Thioredoxin family protein from Bacillaceae: a minibinder changed trial by trial

The target is a thioredoxin family protein from Bacillaceae, and the binder is a minibinder of 93 residues.

Target sequence, which may be one domain of the protein: MKEWTGDEVSRRIAAEERVIVYLYTPLCGTCQLAKKMMVVAEAALGMEVGMTDLNYAPKLALQYEVESVPCLLIFRNGEVAKRVYAFQSVEHVYHALKDA

Starting binder sequence: GPSEEERAVALLLRFFRADIEDQLEFLFRQFRRQHGDSDSEEIREFLREAADAEIDDQIDRFEANGLYPFIDSARSELERIIERAIDRIIAEQ

Backbone model:
Amino acid sequence: MKEWTGDEVSRRIAAEERVIVYLYTPLCGTCQLAKKMMVVAEAALGMEVGMTDLNYAPKLALQYEVESVPCLLIFRNGEVAKRVYAFQSVEHVYHALKDA
Amino acid sequence: GPSEEERAVALLLRFFRADIEDQLEFLFRQFRRQHGDSDSEEIREFLREAADAEIDDQIDRFEANGLYPFIDSARSELERIIERAIDRIIAEQ
């Protein structure tokens, strides 16, 4: 996953048919395991996934009503198509990405 | 109702609260594993020292988001969040 600023995320949402972003904070305990699942699923599917530290993007979190981290957002044509807070397994994350 | 900036401050404080509570709980368990039983004052000093650097980092994040008018009140709230978290951990032993 590549680190994106909140502005980069917003720019991609406006320009691309599909945008996938993993939202985290550095001290978030469960975010480390969720990140590992995302890395495996990203590699398996060959999809581009960004990662964003919400400490530097609170407006993005407000705009898309992100309540907690870790959070996976998948956008289609400028709108939220999928929102995941429960990173149960690599299989769960893989199917969330594949079916988005 | 609250401005966008006020909502951003509240959100950042909420993330900080969740994060610092988890961090201090983890550090407390490590401290207990290494040192066994310690008195409450020793535990508080250890946890507060670990938390102080996080206040400065969070203030830097407020500055990076252009939230300058809120820094003094935010610092006060960050300190309260930390003290409440430490009090809770100490009360649990």
């Amino acid at each position: 996953m590549k680190e994106w600023t909140g502005d980069e995320v917003s720019r991609r949402i406006a320009a691309e048919e599909r945008v996938i972003v993993y939202l985290y904070t550095p001290l978030c305990g469960t975010c480390q395991l969720a990140k590992k699942m995302m890395v495996v699923a990203e590699a398996a599917l060959g999809m581009e996934v960004g990662m964003t530290d919400l400490n530097y993007a609170p407006k993005l979190a407000l705009q898309y009503e992100v309540e907690s981290v870790p959070c996976l957002l998948i956008f289609r044509n400028g709108e939220v198509a999928k929102r995941v807070y429960a990173f149960q397994s690599v299989e769960h994350v893989y199917h969330a990405l594949k079916d988005a | 109702g609250p401005s966008e900036e006020e909502r951003a401050v509240a959100l950042l404080l909420r993330f900080f609260r969740a994060d610092i509570e988890d961090q201090l709980e983890f550090l407390f368990r490590q401290f207990r594993r290494q040192h066994g039983d310690s008195d409450s004052e020793e535990i508080r000093e250890f946890l507060r020292e670990a938390a102080d650097a996080e206040i400065d980092d969070q203030i830097d994040r407020f500055e990076a988001n252009g939230l300058y008018p809120f820094i003094d009140s935010a610092r006060s709230e960050l300190e309260r969040i930390i003290e409440r978290a430490i009090d809770r951990i100490i009360a649990e032993q």

The structures and binding effects described here are all computed estimates, and only experiments could confirm them.

The first trial made three mutations in the starting binder: D19N, Q23R and E54D. D19, on the binder's first helix, hydrogen-bonded to the target's T25 and packed against L27 and C28. Q23, a turn further along, only grazed L27, while E54 on the second helix packed against that same leucine. Together the mutations gave a predicted loss, and the starting design remained the running best. N19 kept its packing on L27 and C28 but no longer hydrogen-bonded to T25. R23 now packed on L27, whereas the shorter D54 hardly reached it. Losing the negative charge at position 19 may have contributed, though the three mutations were not separated.

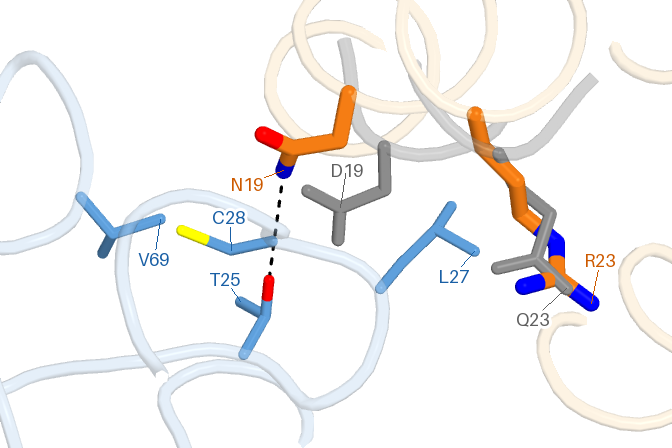
Close-up of D19N and Q23R near target residues T25, L27, C28 and V69, with the old side chains in gray, the new ones in orange and the target in blue. Each close-up shows one of several predicted models, with close polar atoms joined by dashes; the discussion ignores those that don't recur across predictions.

The second trial returned to the starting design and combined E4V, S40N and R61L. E4, near the start of the first helix, formed a salt bridge with the target's K59. S40 had no steady contact with the target. R61, on the second helix, packed against N55 and Y56. The combination was expected to reduce affinity by a large margin, so it was set aside. V4 still packed on K59 but, being uncharged, could not keep the salt bridge. L61 stayed against N55 and Y56 without arginine's positive charge. Either loss of charge may have mattered, and the trial cannot say which weighed more.

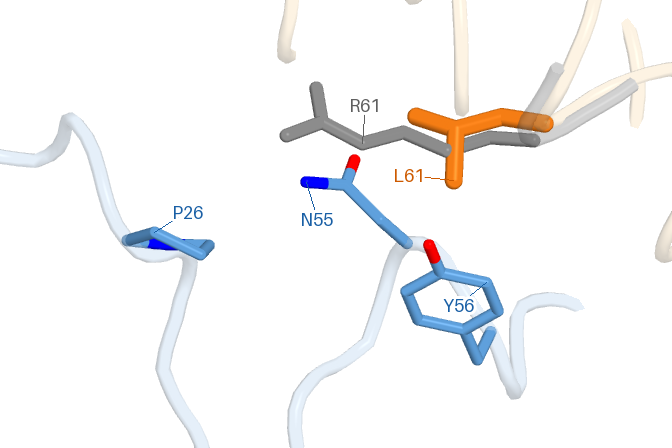
Close-up of R61L beside target residues P26, N55 and Y56.

Next came R14N, Q58I and R61K, again in the starting design. R14, on the first helix, packed on the target's E67 and hydrogen-bonded to its backbone. Q58, on the second helix, made slight contact with N55, and R61 lay against N55 and Y56. The result was a large predicted loss, and the running best did not change. The model gave no trustworthy placement of this variant on the target, so its new contacts cannot be read. Asparagine is shorter than arginine and uncharged, which may have cost the contact with E67, but the blame could also lie with either of the other two mutations.

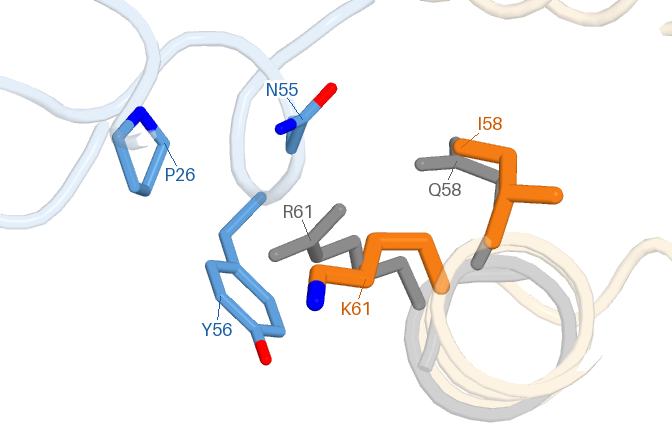
Close-up of R61K and Q58I with target residues P26, N55 and Y56.

The fourth trial tested A8G, F15M and Q58N in the starting design. A8 packed on the target's P58, from the first helix. F15, two turns further along, packed on T25, L54 and S68, and Q58 touched N55 lightly. This set, too, was expected to reduce affinity greatly, and it was not carried forward. G8 and M15 made only glancing contacts, and N58 had no steady one. Packing by the neighboring L11 on L62 and by R14 on E67 also disappeared. Glycine has no side chain to offer a nonpolar surface, a likely part of the loss, though not one shown separately.

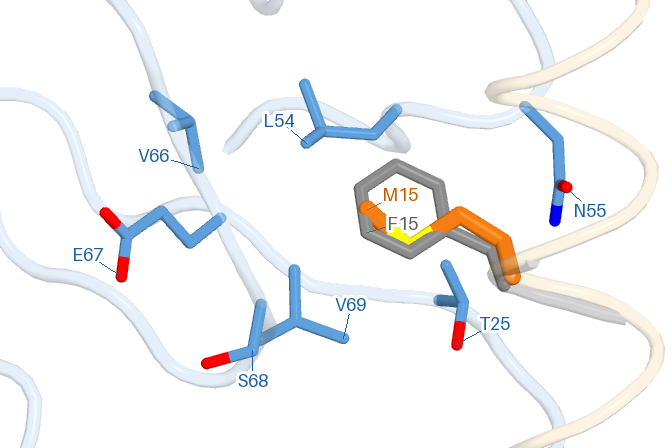
Close-up of F15M among target residues T25, L54, N55, V66, E67, S68 and V69.

Positions 8 and 15 changed again in the fifth trial, this time as A8L and F15L, together with D22E. In the starting design, A8 packed on P58, F15 on T25, L54 and S68, and D22, also on the first helix, came only lightly against G29. The three mutations brought a predicted gain, and this variant became the running best. L8 packed on P58, K59 and L62, a wider patch than alanine had covered. E22 packed on G29 and hydrogen-bonded to the backbone of G29 and T30. L15, by contrast, touched its neighbors more lightly than F15 had. The larger nonpolar side chain at position 8 and the longer acid at position 22 probably helped, but no trial isolated either one.

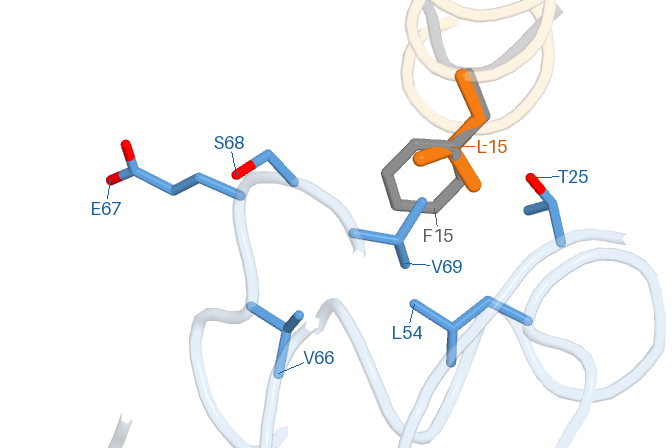
Close-up of F15L near target residues T25, L54, V66, E67, S68 and V69.

From this new running best, the sixth trial made E4R, L15I and A64S. E4 now touched K59 and L62 only lightly, L15 had loose contacts with T25, L54 and V69, and A64 on the second helix packed on Y56. A large predicted loss followed, leaving the running best in place. The modelled complex had no dependable arrangement from which to read new contacts. R4 placed a positive charge near the positively charged K59, a plausible source of repulsion, but the other two mutations may have contributed.

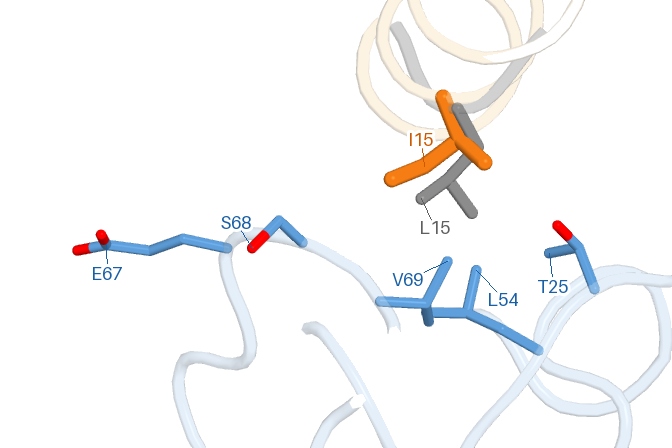
Close-up of L15I with target residues T25, L54, E67, S68 and V69.

The seventh trial joined R7Y, L15A and D19S, all on the first helix. R7 packed on the target's L62, L15 lightly touched T25, L54 and V69, and D19 held its hydrogen bond to T25 while packing on L27 and C28. The combination was expected to weaken binding severely, and it was dropped. Once more the predicted placement was too uncertain to show what the new residues did. Alanine offers less nonpolar surface than leucine, and serine lacks aspartate's charge, so both may have taken something away. Their shares remain unknown.

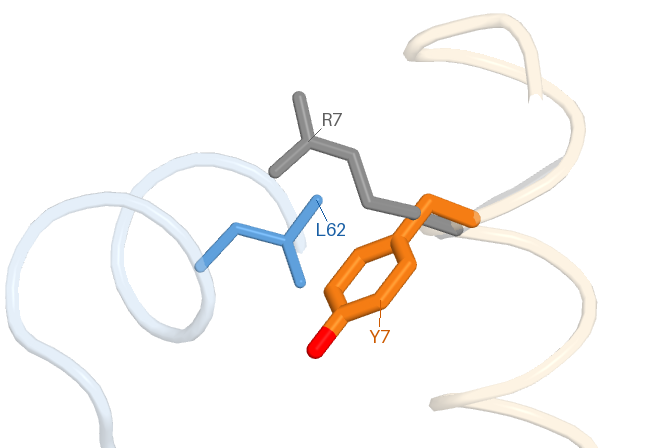
Close-up of R7Y beside target residue L62, with the variant laid onto the earlier design's pose.

A single mutation, L11I, made up the eighth trial. L11 sat in the middle of the first helix's contact face and packed on P58, A61 and L62. The change was expected to enhance affinity, and the new variant replaced the running best. I11 packed on the same three target residues, while L15 now packed more firmly on L54. Leucine and isoleucine are equally nonpolar and close in size, so the gain may come from a better fit of isoleucine's branched shape, though the contacts alone do not prove it.

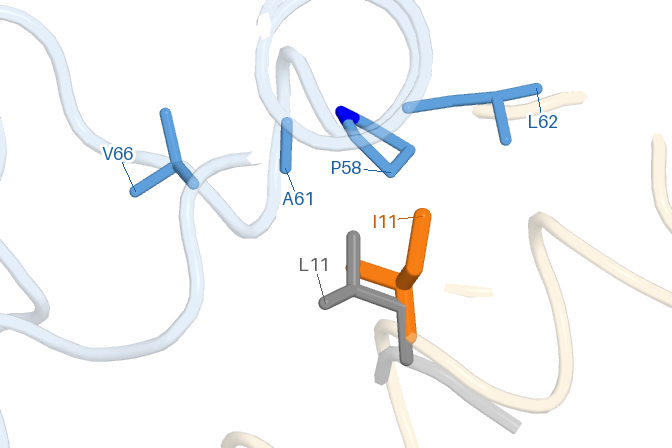
Close-up of L11I against target residues P58, A61, L62 and V66.

R61F was tried alone in the ninth trial, on the updated running best. R61 packed on N55 and Y56 from the second helix. The mutation produced a predicted loss and was not kept. F61 still packed on both residues, so the contacts do not explain the drop. The loss of arginine's positive charge is one possible reason.

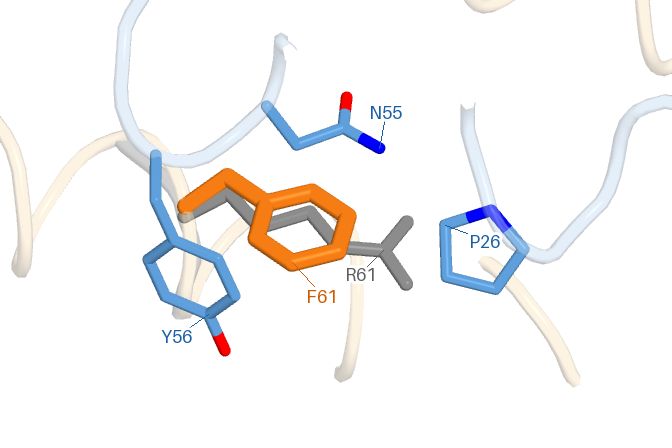
Close-up of R61F next to target residues P26, N55 and Y56.

The tenth trial made only Q23Y. Q23, on the first helix, by now packed on L27. Predicted affinity was essentially unchanged, so the running best stood. Y23 packed on the same leucine, and its aromatic ring seems to have brought no clear advantage there.

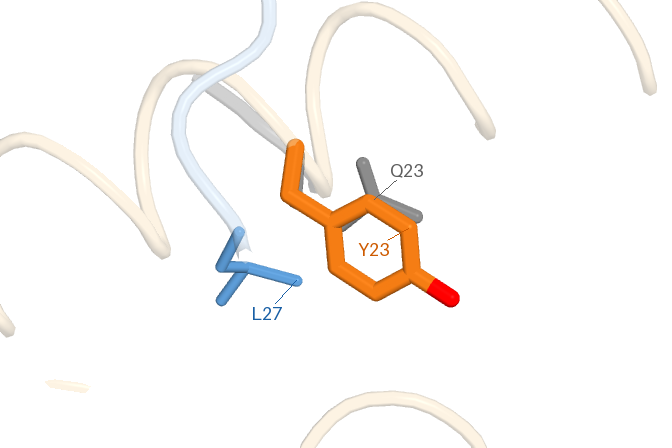
Close-up of Q23Y at target residue L27.

In the eleventh trial, D19E was the sole mutation. D19 hydrogen-bonded to T25 and packed on L27 and C28. A predicted loss resulted, and aspartate stayed. E19 kept the bond to T25, added one to the backbone of L27 and packed on T25 and L27, but gave up C28. The charge was the same and the hydrogen bonds were more numerous, so the contacts do not account for the loss. The extra length of glutamate may simply fit this spot less well.

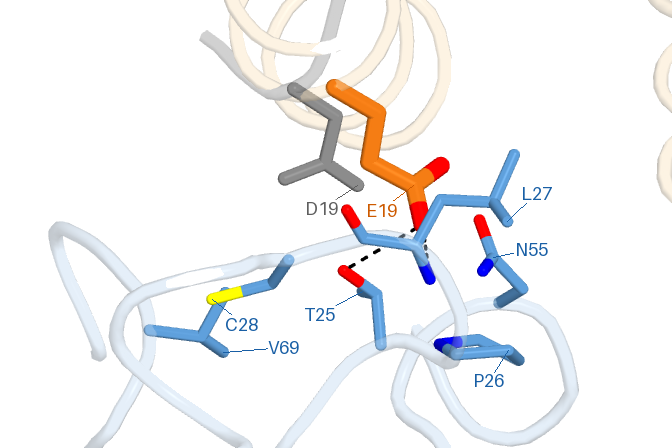
Close-up of D19E among target residues T25, P26, L27, C28, N55 and V69.

The twelfth trial combined A18Q, D57K and R61F. A18 on the first helix and D57 on the second had no steady contact with the target, while R61 packed on N55 and Y56. The trio was expected to reduce affinity strongly, so the running best was retained. Q18 gained a hydrogen bond to the backbone of E67 and packed on S68, K57 still touched nothing steadily, and F61 kept its packing. New contacts at position 18 did not rescue the set. D57K reversed a charge and may have been harmful, but this was not tested alone.

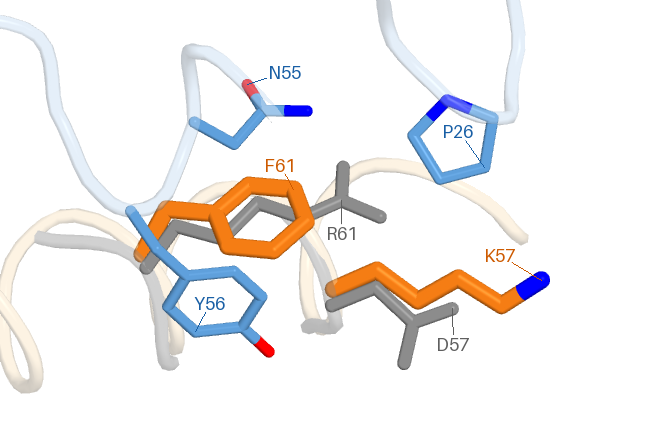
Close-up of R61F and D57K near target residues P26, N55 and Y56.

L8D, Q23L and N65Y formed the thirteenth trial. L8 packed on P58, K59 and L62, and Q23 on L27. N65, on the second helix, packed on P58 and hydrogen-bonded to the backbone of N55. Predicted affinity fell sharply, and none of the mutations was carried forward. The variant had no reliable modelled position on the target. Placing a charged aspartate where leucine had met P58 and L62 is a likely cause, although N65Y also put a well-connected asparagine at risk.

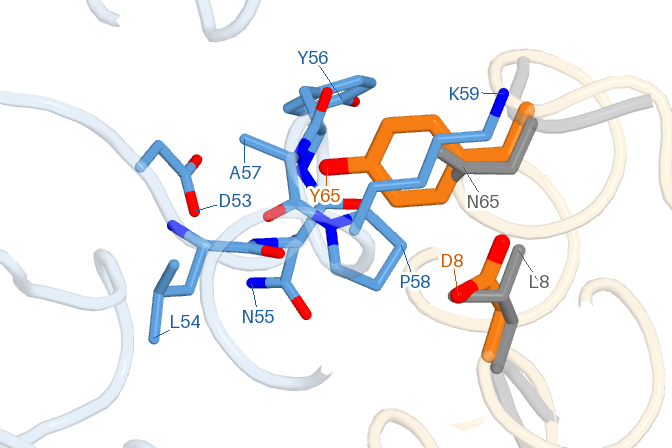
Close-up of N65Y and L8D by target residues D53, L54, N55, Y56, A57, P58 and K59, with the variant laid onto the earlier design's pose.

The fourteenth trial brought back Q23Y and R61F and added Q93N in the loop at the binder's end. Q23 packed on L27, R61 on N55 and Y56, and Q93 had no steady contact. The computed effect was close to neutral, and the running best was unchanged. Y23 and F61 packed on the same target residues as before, and N93 stayed clear of the target. Since R61F alone had given a predicted loss, its cost appears to depend on the accompanying mutations, in a way the contacts do not explain.

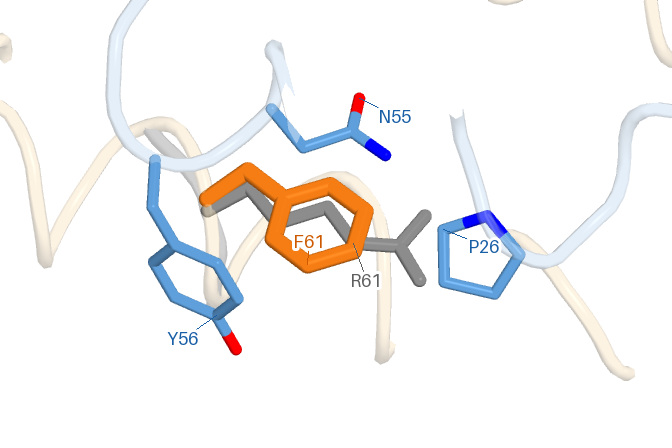
Close-up of R61F with target residues P26, N55 and Y56, from the variant that also carries Q23Y and Q93N.

A18Q returned in the fifteenth trial, with Q34E and E41A. None of the three original residues touched the target steadily. No meaningful change in affinity was predicted, and the running best was kept. Q18 again hydrogen-bonded to the backbone of E67 and packed on S68, while E34 and A41 remained away from the interface. The added polar contacts may have been offset by other costs, such as holding a flexible side chain in place.

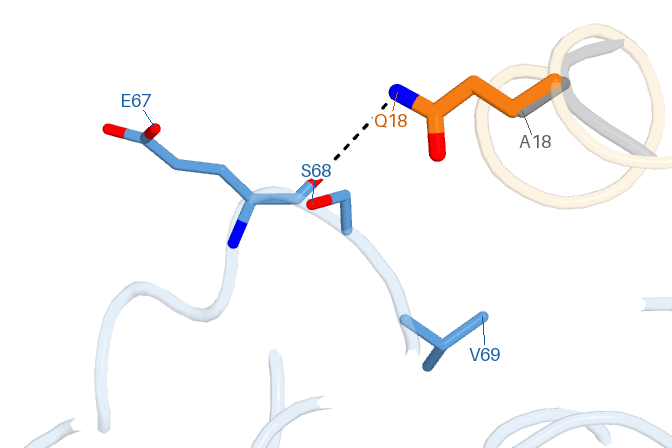
Close-up of A18Q facing target residues E67, S68 and V69.

The sixteenth trial consisted of R61E alone. R61 packed on N55 and Y56. The mutation was expected to reduce affinity by a large margin, and it was rejected. E61 packed on the same two residues and even hydrogen-bonded to N55, so a contact count would have suggested the opposite. Reversing the charge from positive to negative is the likeliest reason.

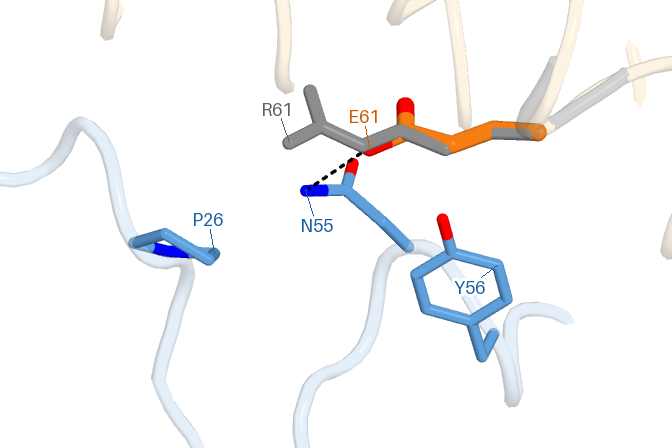
Close-up of R61E against target residues P26, N55 and Y56.

The overall best was therefore the variant from the eighth trial, which carries A8L, L11I, F15L and D22E and shows a predicted gain over the starting design.

Final binder sequence: GPSEEERLVAILLRLFRADIEEQLEFLFRQFRRQHGDSDSEEIREFLREAADAEIDDQIDRFEANGLYPFIDSARSELERIIERAIDRIIAEQ

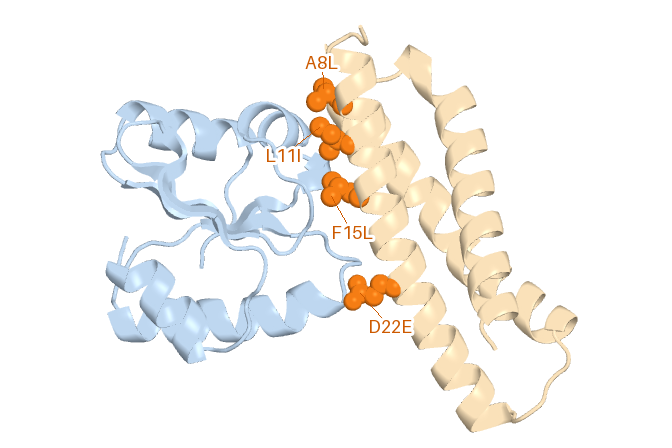
The whole final complex, with the target in pale blue, the binder in pale orange and the side chains that differ from the start as orange spheres.

The predictions favor a binder whose first helix presents a nonpolar stripe to this target. Leucine at position 8, isoleucine at 11 and leucine at 12 cover the region of P58, A61 and L62, with L12 also reaching N55. Glycine or aspartate at position 8 appeared only in variants with large predicted losses. Leucine at position 15 faces L54 and V69. Methionine, isoleucine and alanine there all fell in poorly ranked combinations, so the preference is suggestive, not settled.

Farther along that helix, the predictions favor acids of particular lengths: aspartate at 19, near T25, L27 and C28, and glutamate at 22, near G29 and T30. Asparagine, serine and glutamate at 19 all accompanied predicted losses, but only glutamate was tested alone. Position 23 tolerated either glutamine or tyrosine against L27. R14, beside E67, is best left in place, though its replacement was never isolated.

On the second helix, arginine at position 61 is the safest choice beside N55 and Y56. Glutamate should be avoided there, and phenylalanine offered no gain. A64 and N65 also belong to the contact face, and changing either came only with large predicted losses in mixed sets. The broader lesson is that keeping or adding contacts does not guarantee a predicted gain: the charge and size of the side chain must suit the site as well.